# Designing a minibinder against a Varroa 3CxxC-type domain-containing protein

Our target is a 3CxxC-type domain-containing protein from Varroa, or possibly one domain of it: MARRKKNATAKQKENLNVLLKEEVVHQGCESEIQAIAAVANKKVRIVYTFGYGRYFCPNGHGWTSYRACITFDMKNLCVSKMWRQYCRSCPEVGVTPEFKATEQKAVVVDTIKRFFERINNGPQEKRTNSKSEVKPHLRHLCEVCRSGLLCL

We start from this 65-residue minibinder: MPRWPKTSKARSAYLLHRAFRLLRAVAAGEALNEGFRFTPAQRRIVERNFRELGLTEQLEAFRRA

The predicted pose of the binder on its target:
Amino acid sequence: MARRKKNATAKQKENLNVLLKEEVVHQGCESEIQAIAAVANKKVRIVYTFGYGRYFCPNGHGWTSYRACITFDMKNLCVSKMWRQYCRSCPEVGVTPEFKATEQKAVVVDTIKRFFERINNGPQEKRTNSKSEVKPHLRHLCEVCRSGLLCL
Amino acid sequence: MPRWPKTSKARSAYLLHRAFRLLRAVAAGEALNEGFRFTPAQRRIVERNFRELGLTEQLEAFRRA
């Protein structure tokens, strides 16, 4: 169980890294991203992206979330962190999300879009196109929220 | 998500993105609008960064635009 989970997460990160590198080439923005990332600070280079993720607790519980968070390092074009959510039944158990292949692609495309949106719009504390009006999820079970970051 | 800082590096990133958009628009033969204008100070920032990054083709294209 634990060994299988560990391998799946590592393979998922590698798939996401490949998809991101392929997508920046496909969109014709690789040179631009490399130039921007070379001059930018960490706050500009790190992009928080939310997608539809599935969570499988080792104790047999499962759930889904539209707020499964991945951060990407746009300088190295790789996953920086896959953020955990904690099991409702087993609150000490932090679980990393799993994404279907179609959702992995969607997350990568959205990451590039968010990177340029932040750059184009300048300083921006809060996104207006978020689901901020949706009823909050269980914030104490979200690693992003526990870290003091805005989870939209 | 951390706040977007107002630093010289953030400003440089913004200007480089605008410059790449200009270069793509010129290559595509698109009509250029006010969003593609740069002040002399902004041009110096873009050109310096293109030069320092070794982006010679982009630098030359930017100077012509």

Every structure and outcome you will see is a computed prediction, and none comes from an experiment.

## Trial 1: R3H/H17Y/L53R

The R3H/H17Y/L53R variant looks like a worse predicted binder than our starting point, which remains the working design. H17, on the binder's first helix, hydrogen-bonds to the target's E32 and N120. Tyrosine stays against target F116 and I119 but loses both bonds and the I36 contact, a plausible cost. The binder's new H3 only grazes the target, and R53 meets target A35 just as leucine does.

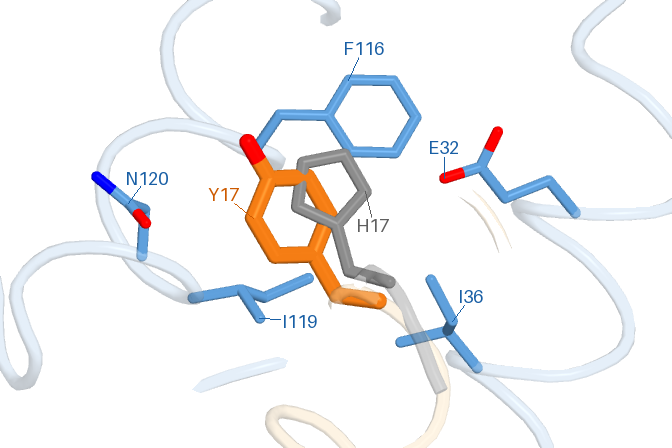
H17Y near target E32, I36, F116, I119 and N120, with the old side chain gray, the new one orange and target residues blue. Here and below, any dashes link polar atoms that lie close in one sampled model; only those that persist from model to model count as bonds in the text.

## Trial 2: K6Y/R21H

Once K6Y/R21H is in the sequence, predicted affinity is about unchanged, so we keep the working design. Tyrosine in the binder's opening loop reaches target P123, while binder positions 21 and 17 give up a faint contact and a hydrogen bond, respectively, with target N120. These changes may cancel, or may each matter little.

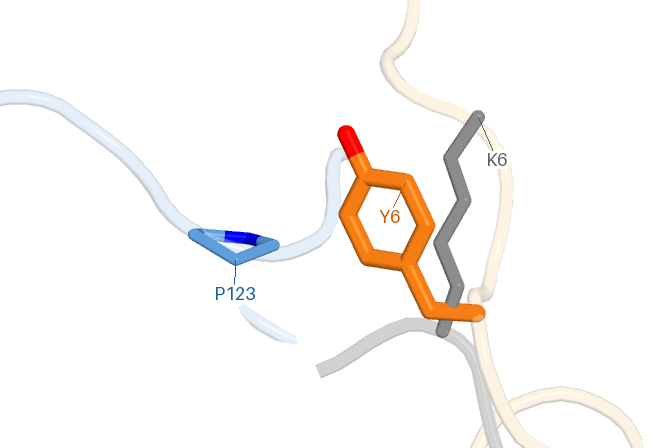
K6Y beside target P123.

## Trial 3: M1Y/F20N

With M1Y/F20N, the modelled association deteriorates sharply, and the binder cannot be placed reliably. Its M1 has no stable contact to lose, but its F20, on the first helix, lies across target S31, E32 and A35. I suspect that small, polar asparagine cannot replace that broad ring.

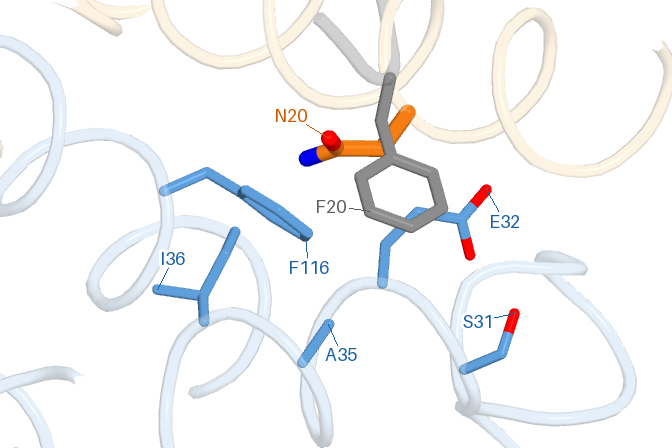
F20N with target S31, E32, A35, I36 and F116.

## Trial 4: F20L/L53I

The F20L/L53I variant looks like a far worse binder in the prediction, again without a trustworthy placement. Both original side chains touch target A35, one from each binder helix. Their replacements are still hydrophobic, so shape probably matters here, though we cannot separate the two mutations.

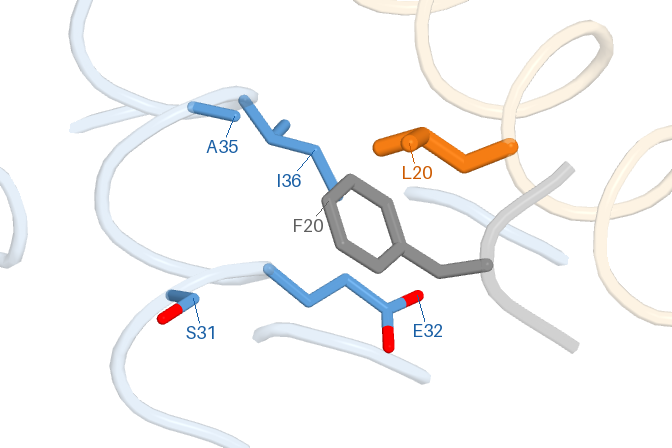
F20L with target S31, E32, A35 and I36.

## Trial 5: M1D/R21K

Once M1D/R21K is in, computed affinity is higher, and this becomes the working design. Binder position 1 makes no lasting contact before or after, and lysine at 21 brushes target N120 as arginine does. The binder even loses K9's contact with target A40 and H17's bond to target N120. The contacts do not explain this gain.

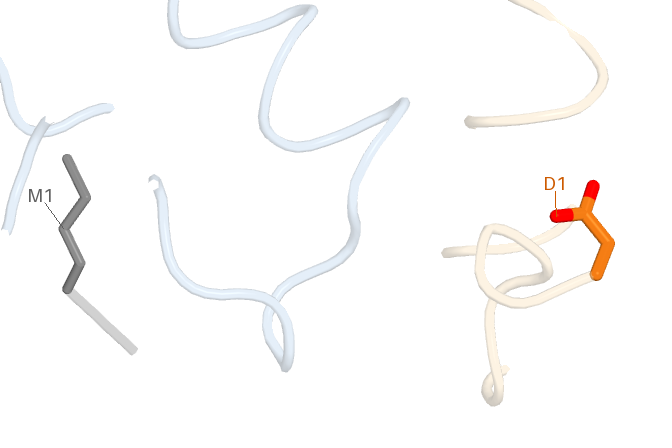
M1D, with the old binder laid onto the new pose and no target residue close enough to draw.

## Trial 6: K6I/A13I

With K6I/A13I, the predicted association weakens greatly, and no dependable binding mode emerges. The binder's K6 has no steady partner, but its A13, on the first helix, sits just within reach of target I36, V39 and I119. Bulky, branched isoleucine may simply not fit there.

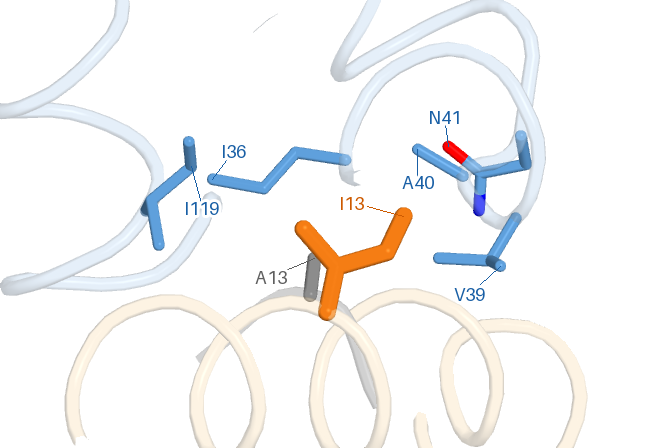
A13I, laid onto the earlier design's pose, among target I36, V39, A40, N41 and I119.

## Trial 7: K6S/H17R/F20E

The K6S/H17R/F20E variant is predicted to bind far worse than the working design, and its position is uncertain. Beyond the change at uninvolved binder position 6, we lose the histidine that bonds to target E32 and the ring that lies against it. Glutamate at 20 would also put like charges together. Either interface mutation could be responsible.

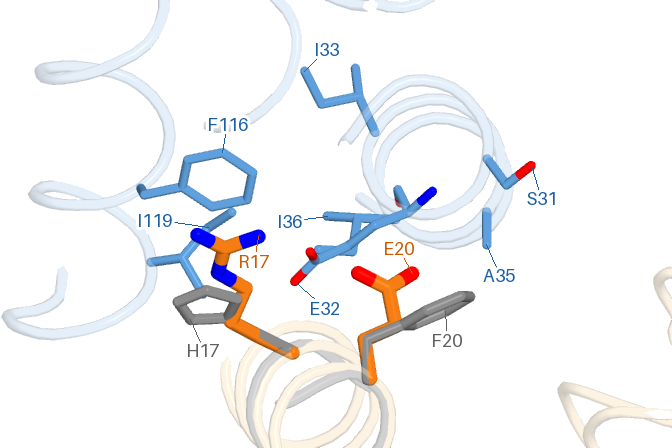
H17R/F20E, laid onto the earlier design's pose, near target S31, E32, A35, I36, F116 and I119.

## Trial 8: Y14M/R24E/L53M

Once Y14M/R24E/L53M is in, expected affinity is much lower, with no convincing complex. All three binder positions touch the target: Y14 at N120, L53 at A35, and R24 through a salt bridge to E32. Reversing that charge could turn attraction into repulsion, though the methionines may share the blame.

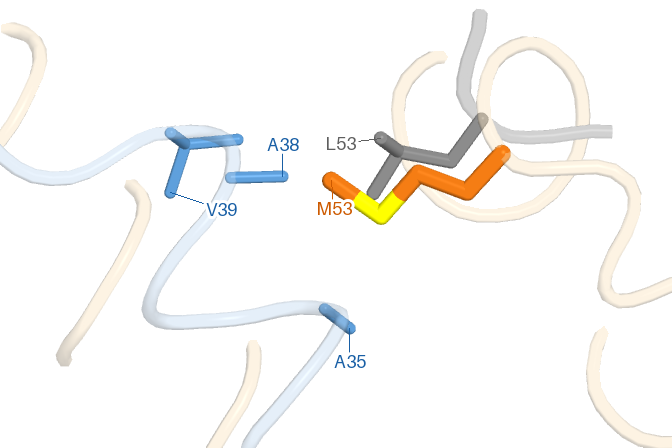
L53M near target A35, A38 and V39.

## Trial 9: F20T/L53I

With F20T/L53I, the computed association falls away steeply, leaving the binder's placement unresolved. Threonine offers far less surface than phenylalanine to cover target S31, E32 and A35. As in trial 4, however, isoleucine also replaces the binder's L53 beside target A35, so both mutations remain suspects.

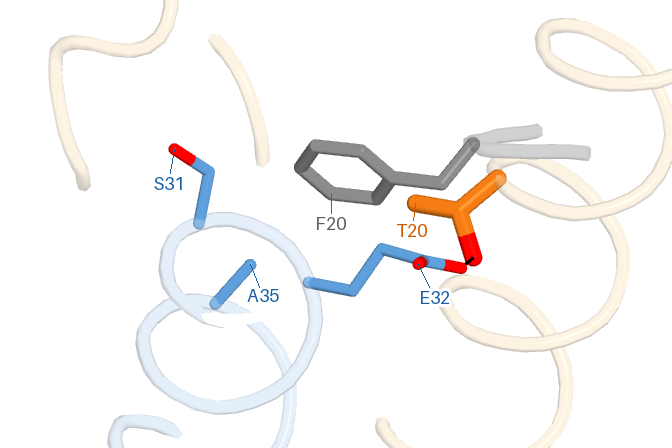
F20T with target S31, E32 and A35.

## Trial 10: R3L/F20H

The R3L/F20H variant looks like a much poorer predicted binder, also without a reliable pose. The binder's R3 only skims target N120, which directs suspicion to position 20. Histidine keeps a flat ring there, but a smaller, more polar one that may cover the surface around target A35 poorly.

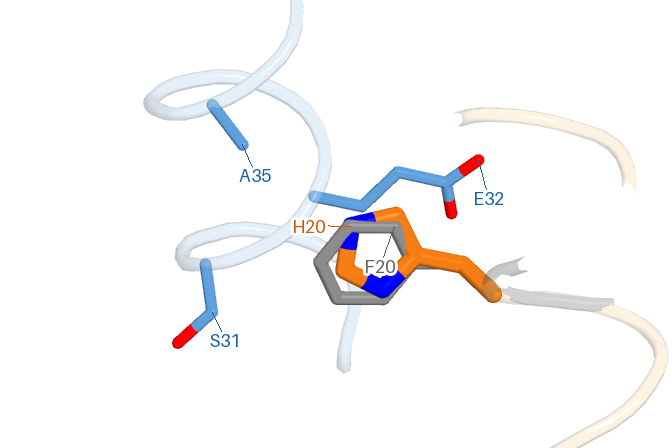
F20H, laid onto the earlier design's pose, beside target S31, E32 and A35.

## Trial 11: A10E/E52R

Once A10E/E52R is in, predicted affinity rises, and we carry both mutations forward. Neither original residue holds a target contact, nor does the new R52 on the binder's second helix. E10, on the first, lightly touches target N41, K43 and V44, and its negative charge may suit that lysine. The binder's W4 also gains a hydrogen bond to the backbone of target I119, so the benefit could be partly indirect.

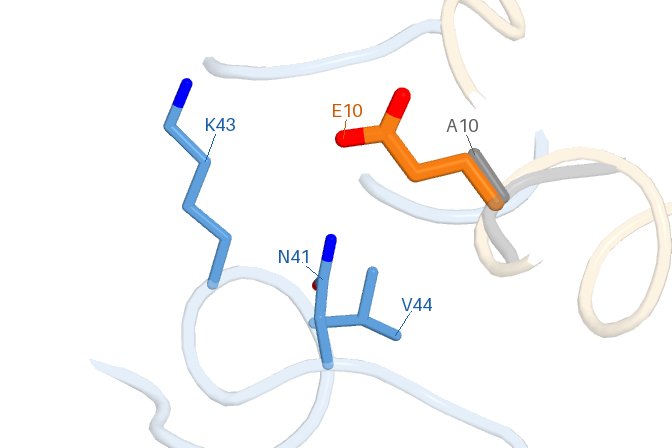
A10E near target N41, K43 and V44.

## Trial 12: F20L/N49D

With F20L/N49D, the modelled association deteriorates badly. This time we can see what leucine does: it keeps target E32 but misses S31 and A35. D49, on the binder's second helix, settles closer to target V39 than asparagine does, perhaps an awkward place for a charge. The binder's A13 and L16 gain contacts, while its W4 loses packing with target I119 and N121, which suggests a shifted fit.

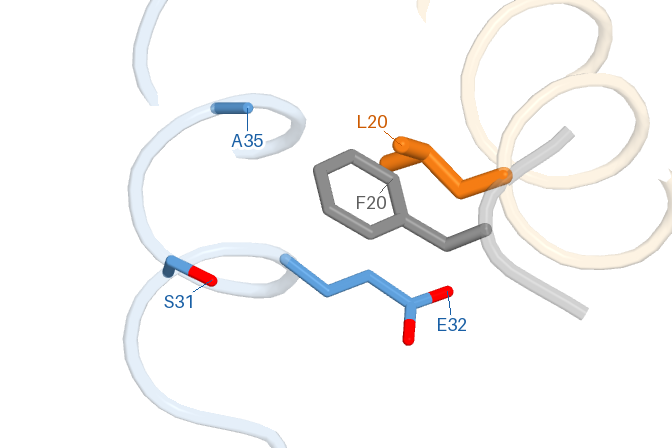
F20L with target S31, E32 and A35.

## Trial 13: W4T/K9I

The W4T/K9I variant is predicted to be a far worse binder than the working design. Its predecessor's W4 reaches from the opening loop to target I119, N121, G122 and P123, with a hydrogen bond to the I119 backbone. Threonine keeps none of this. Since isoleucine at binder position 9 still meets target N41, the missing tryptophan is the likelier cause.

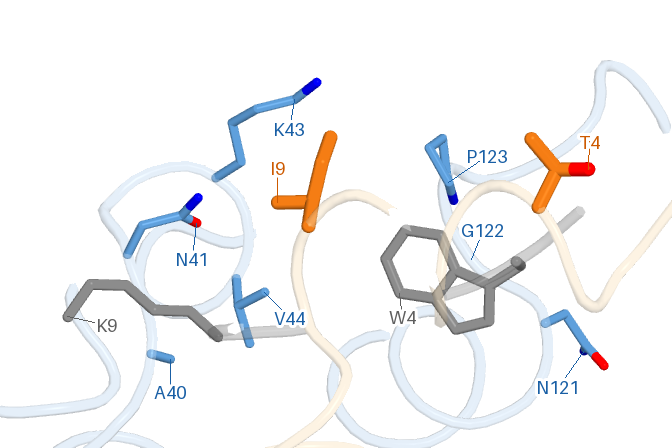
W4T/K9I with target A40, N41, K43, V44, N121, G122 and P123.

## Trial 14: K9P/H17N/F20Y

Once K9P/H17N/F20Y is in, computed affinity drops a long way. Asparagine at binder position 17 bonds to target N120 instead of E32, and trades F116 for I36. Tyrosine at 20 retains target E32 and A35 but loses S31. Proline at 9 adds a contact with target A40, yet may strain the binder's helix. Any of these could contribute.

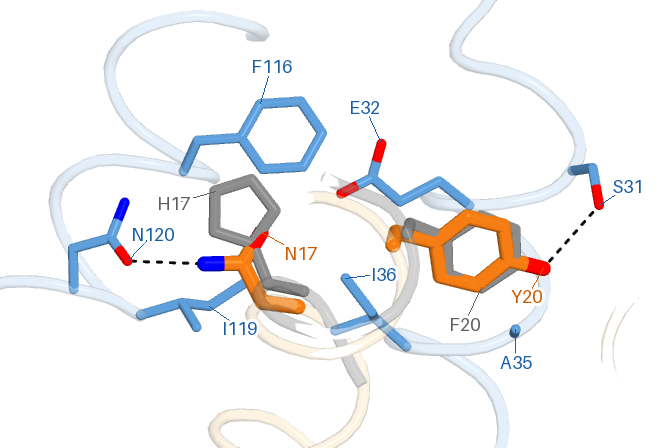
H17N/F20Y among target S31, E32, A35, I36, F116, I119 and N120.

## Trial 15: Y14F/L53K

With Y14F/L53K, the predicted association deteriorates severely. Without its hydroxyl, the binder's ring at 14 only brushes target I119 and N120, where tyrosine rests against both. Lysine at 53 keeps target A35 and adds A38, but brings a charge to a nonpolar patch. The looser ring, the charge or both may account for the drop.

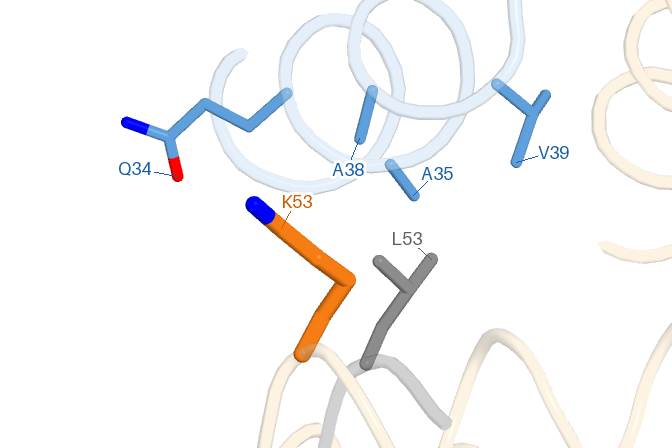
L53K near target Q34, A35, A38 and V39.

## Trial 16: K9Y/S12L/L55V

The K9Y/S12L/L55V variant looks like a much weaker binder in the model. Binder positions 9 and 12 still meet target N41 and V39, respectively, while valine at loop position 55 loses a faint contact with target A35. Elsewhere, the binder's W4 loses its bond to target I119 and its contact with P123, and its L16 leaves target I36. The bulkier helix residues may be nudging the binder out of place.

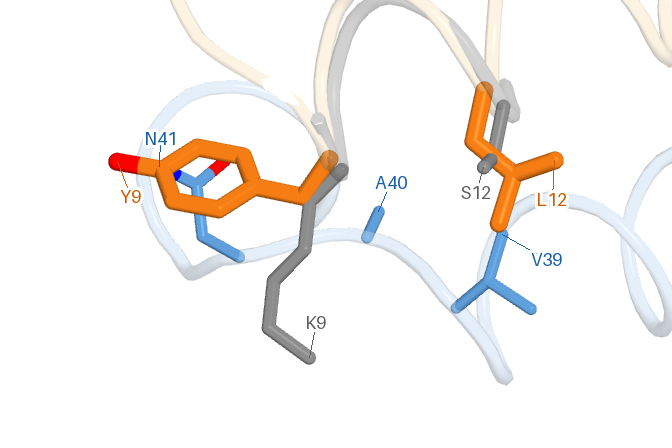
K9Y/S12L beside target V39, A40 and N41.

## Trial 17: D1M/L16N/I45R

Once D1M/L16N/I45R is in, predicted affinity is higher, and this becomes the working design. On the binder's first helix, L16 lies against target I36 and V39, whereas asparagine turns to A35 and hydrogen-bonds to its backbone. Neither the restored M1 nor R45 contacts the target steadily. The binder's W4, K9 and E10 gain packing with target V44, A40 and N41, respectively, though W4 leaves N121 and Y14 leaves N120. The new bond is an appealing explanation, but no variant isolates it.

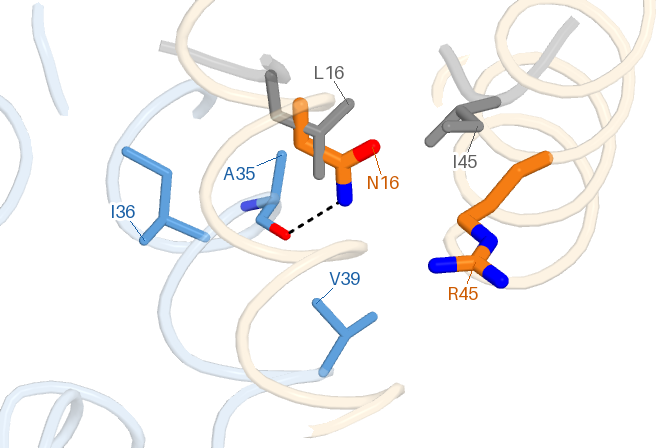
L16N/I45R with target A35, I36 and V39.

## What this target wants from a binder

That last design is the best overall. It carries A10E/L16N/R21K/I45R/E52R and is predicted to bind far better than the start, with a confidently modelled interface: MPRWPKTSKERSAYLNHRAFKLLRAVAAGEALNEGFRFTPAQRRRVERNFRRLGLTEQLEAFRRA

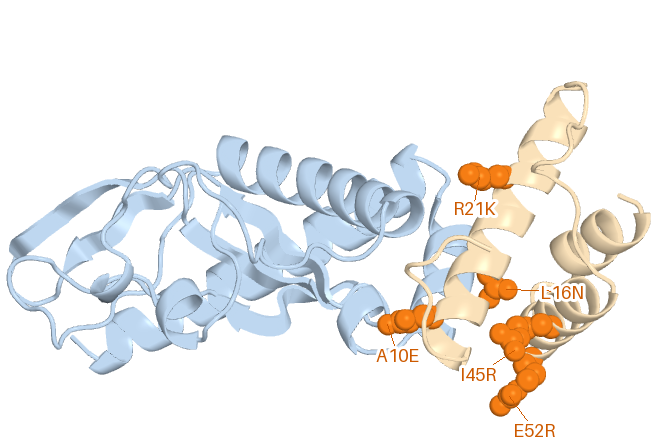
The whole final complex, with the target pale blue, the binder pale orange and side chains that differ from the start as orange spheres.

So what do the predictions favor? At the center, they favor three residues on the binder's first helix that converge on target E32. F20 also covers target S31 and A35, H17 also bonds to N120 and rests against I36, F116 and I119, and R24 supplies a salt bridge. Every variant replacing one of them fares worse, although always alongside other mutations.

Around that center, the predictions favor a large tryptophan at binder position 4, reaching target V44, I119, G122 and P123, and leucine at 53, against target A35 and A38. Small side chains seem to suit 12 and 13, which face target V39, I36 and A40. Polar groups appear useful where they find partners: the binder's E10 bonds to target N41, and its N16 to the backbone of target A35. Lysine at 9 and tyrosine at 14 are also best left alone on this evidence.

The predictions argue against shrinking the rings at binder positions 4 and 20, crowding 12 or 13, and placing negative charge beside target E32. And extra contacts alone are a poor guide, since several variants gain some and are still predicted to bind far worse.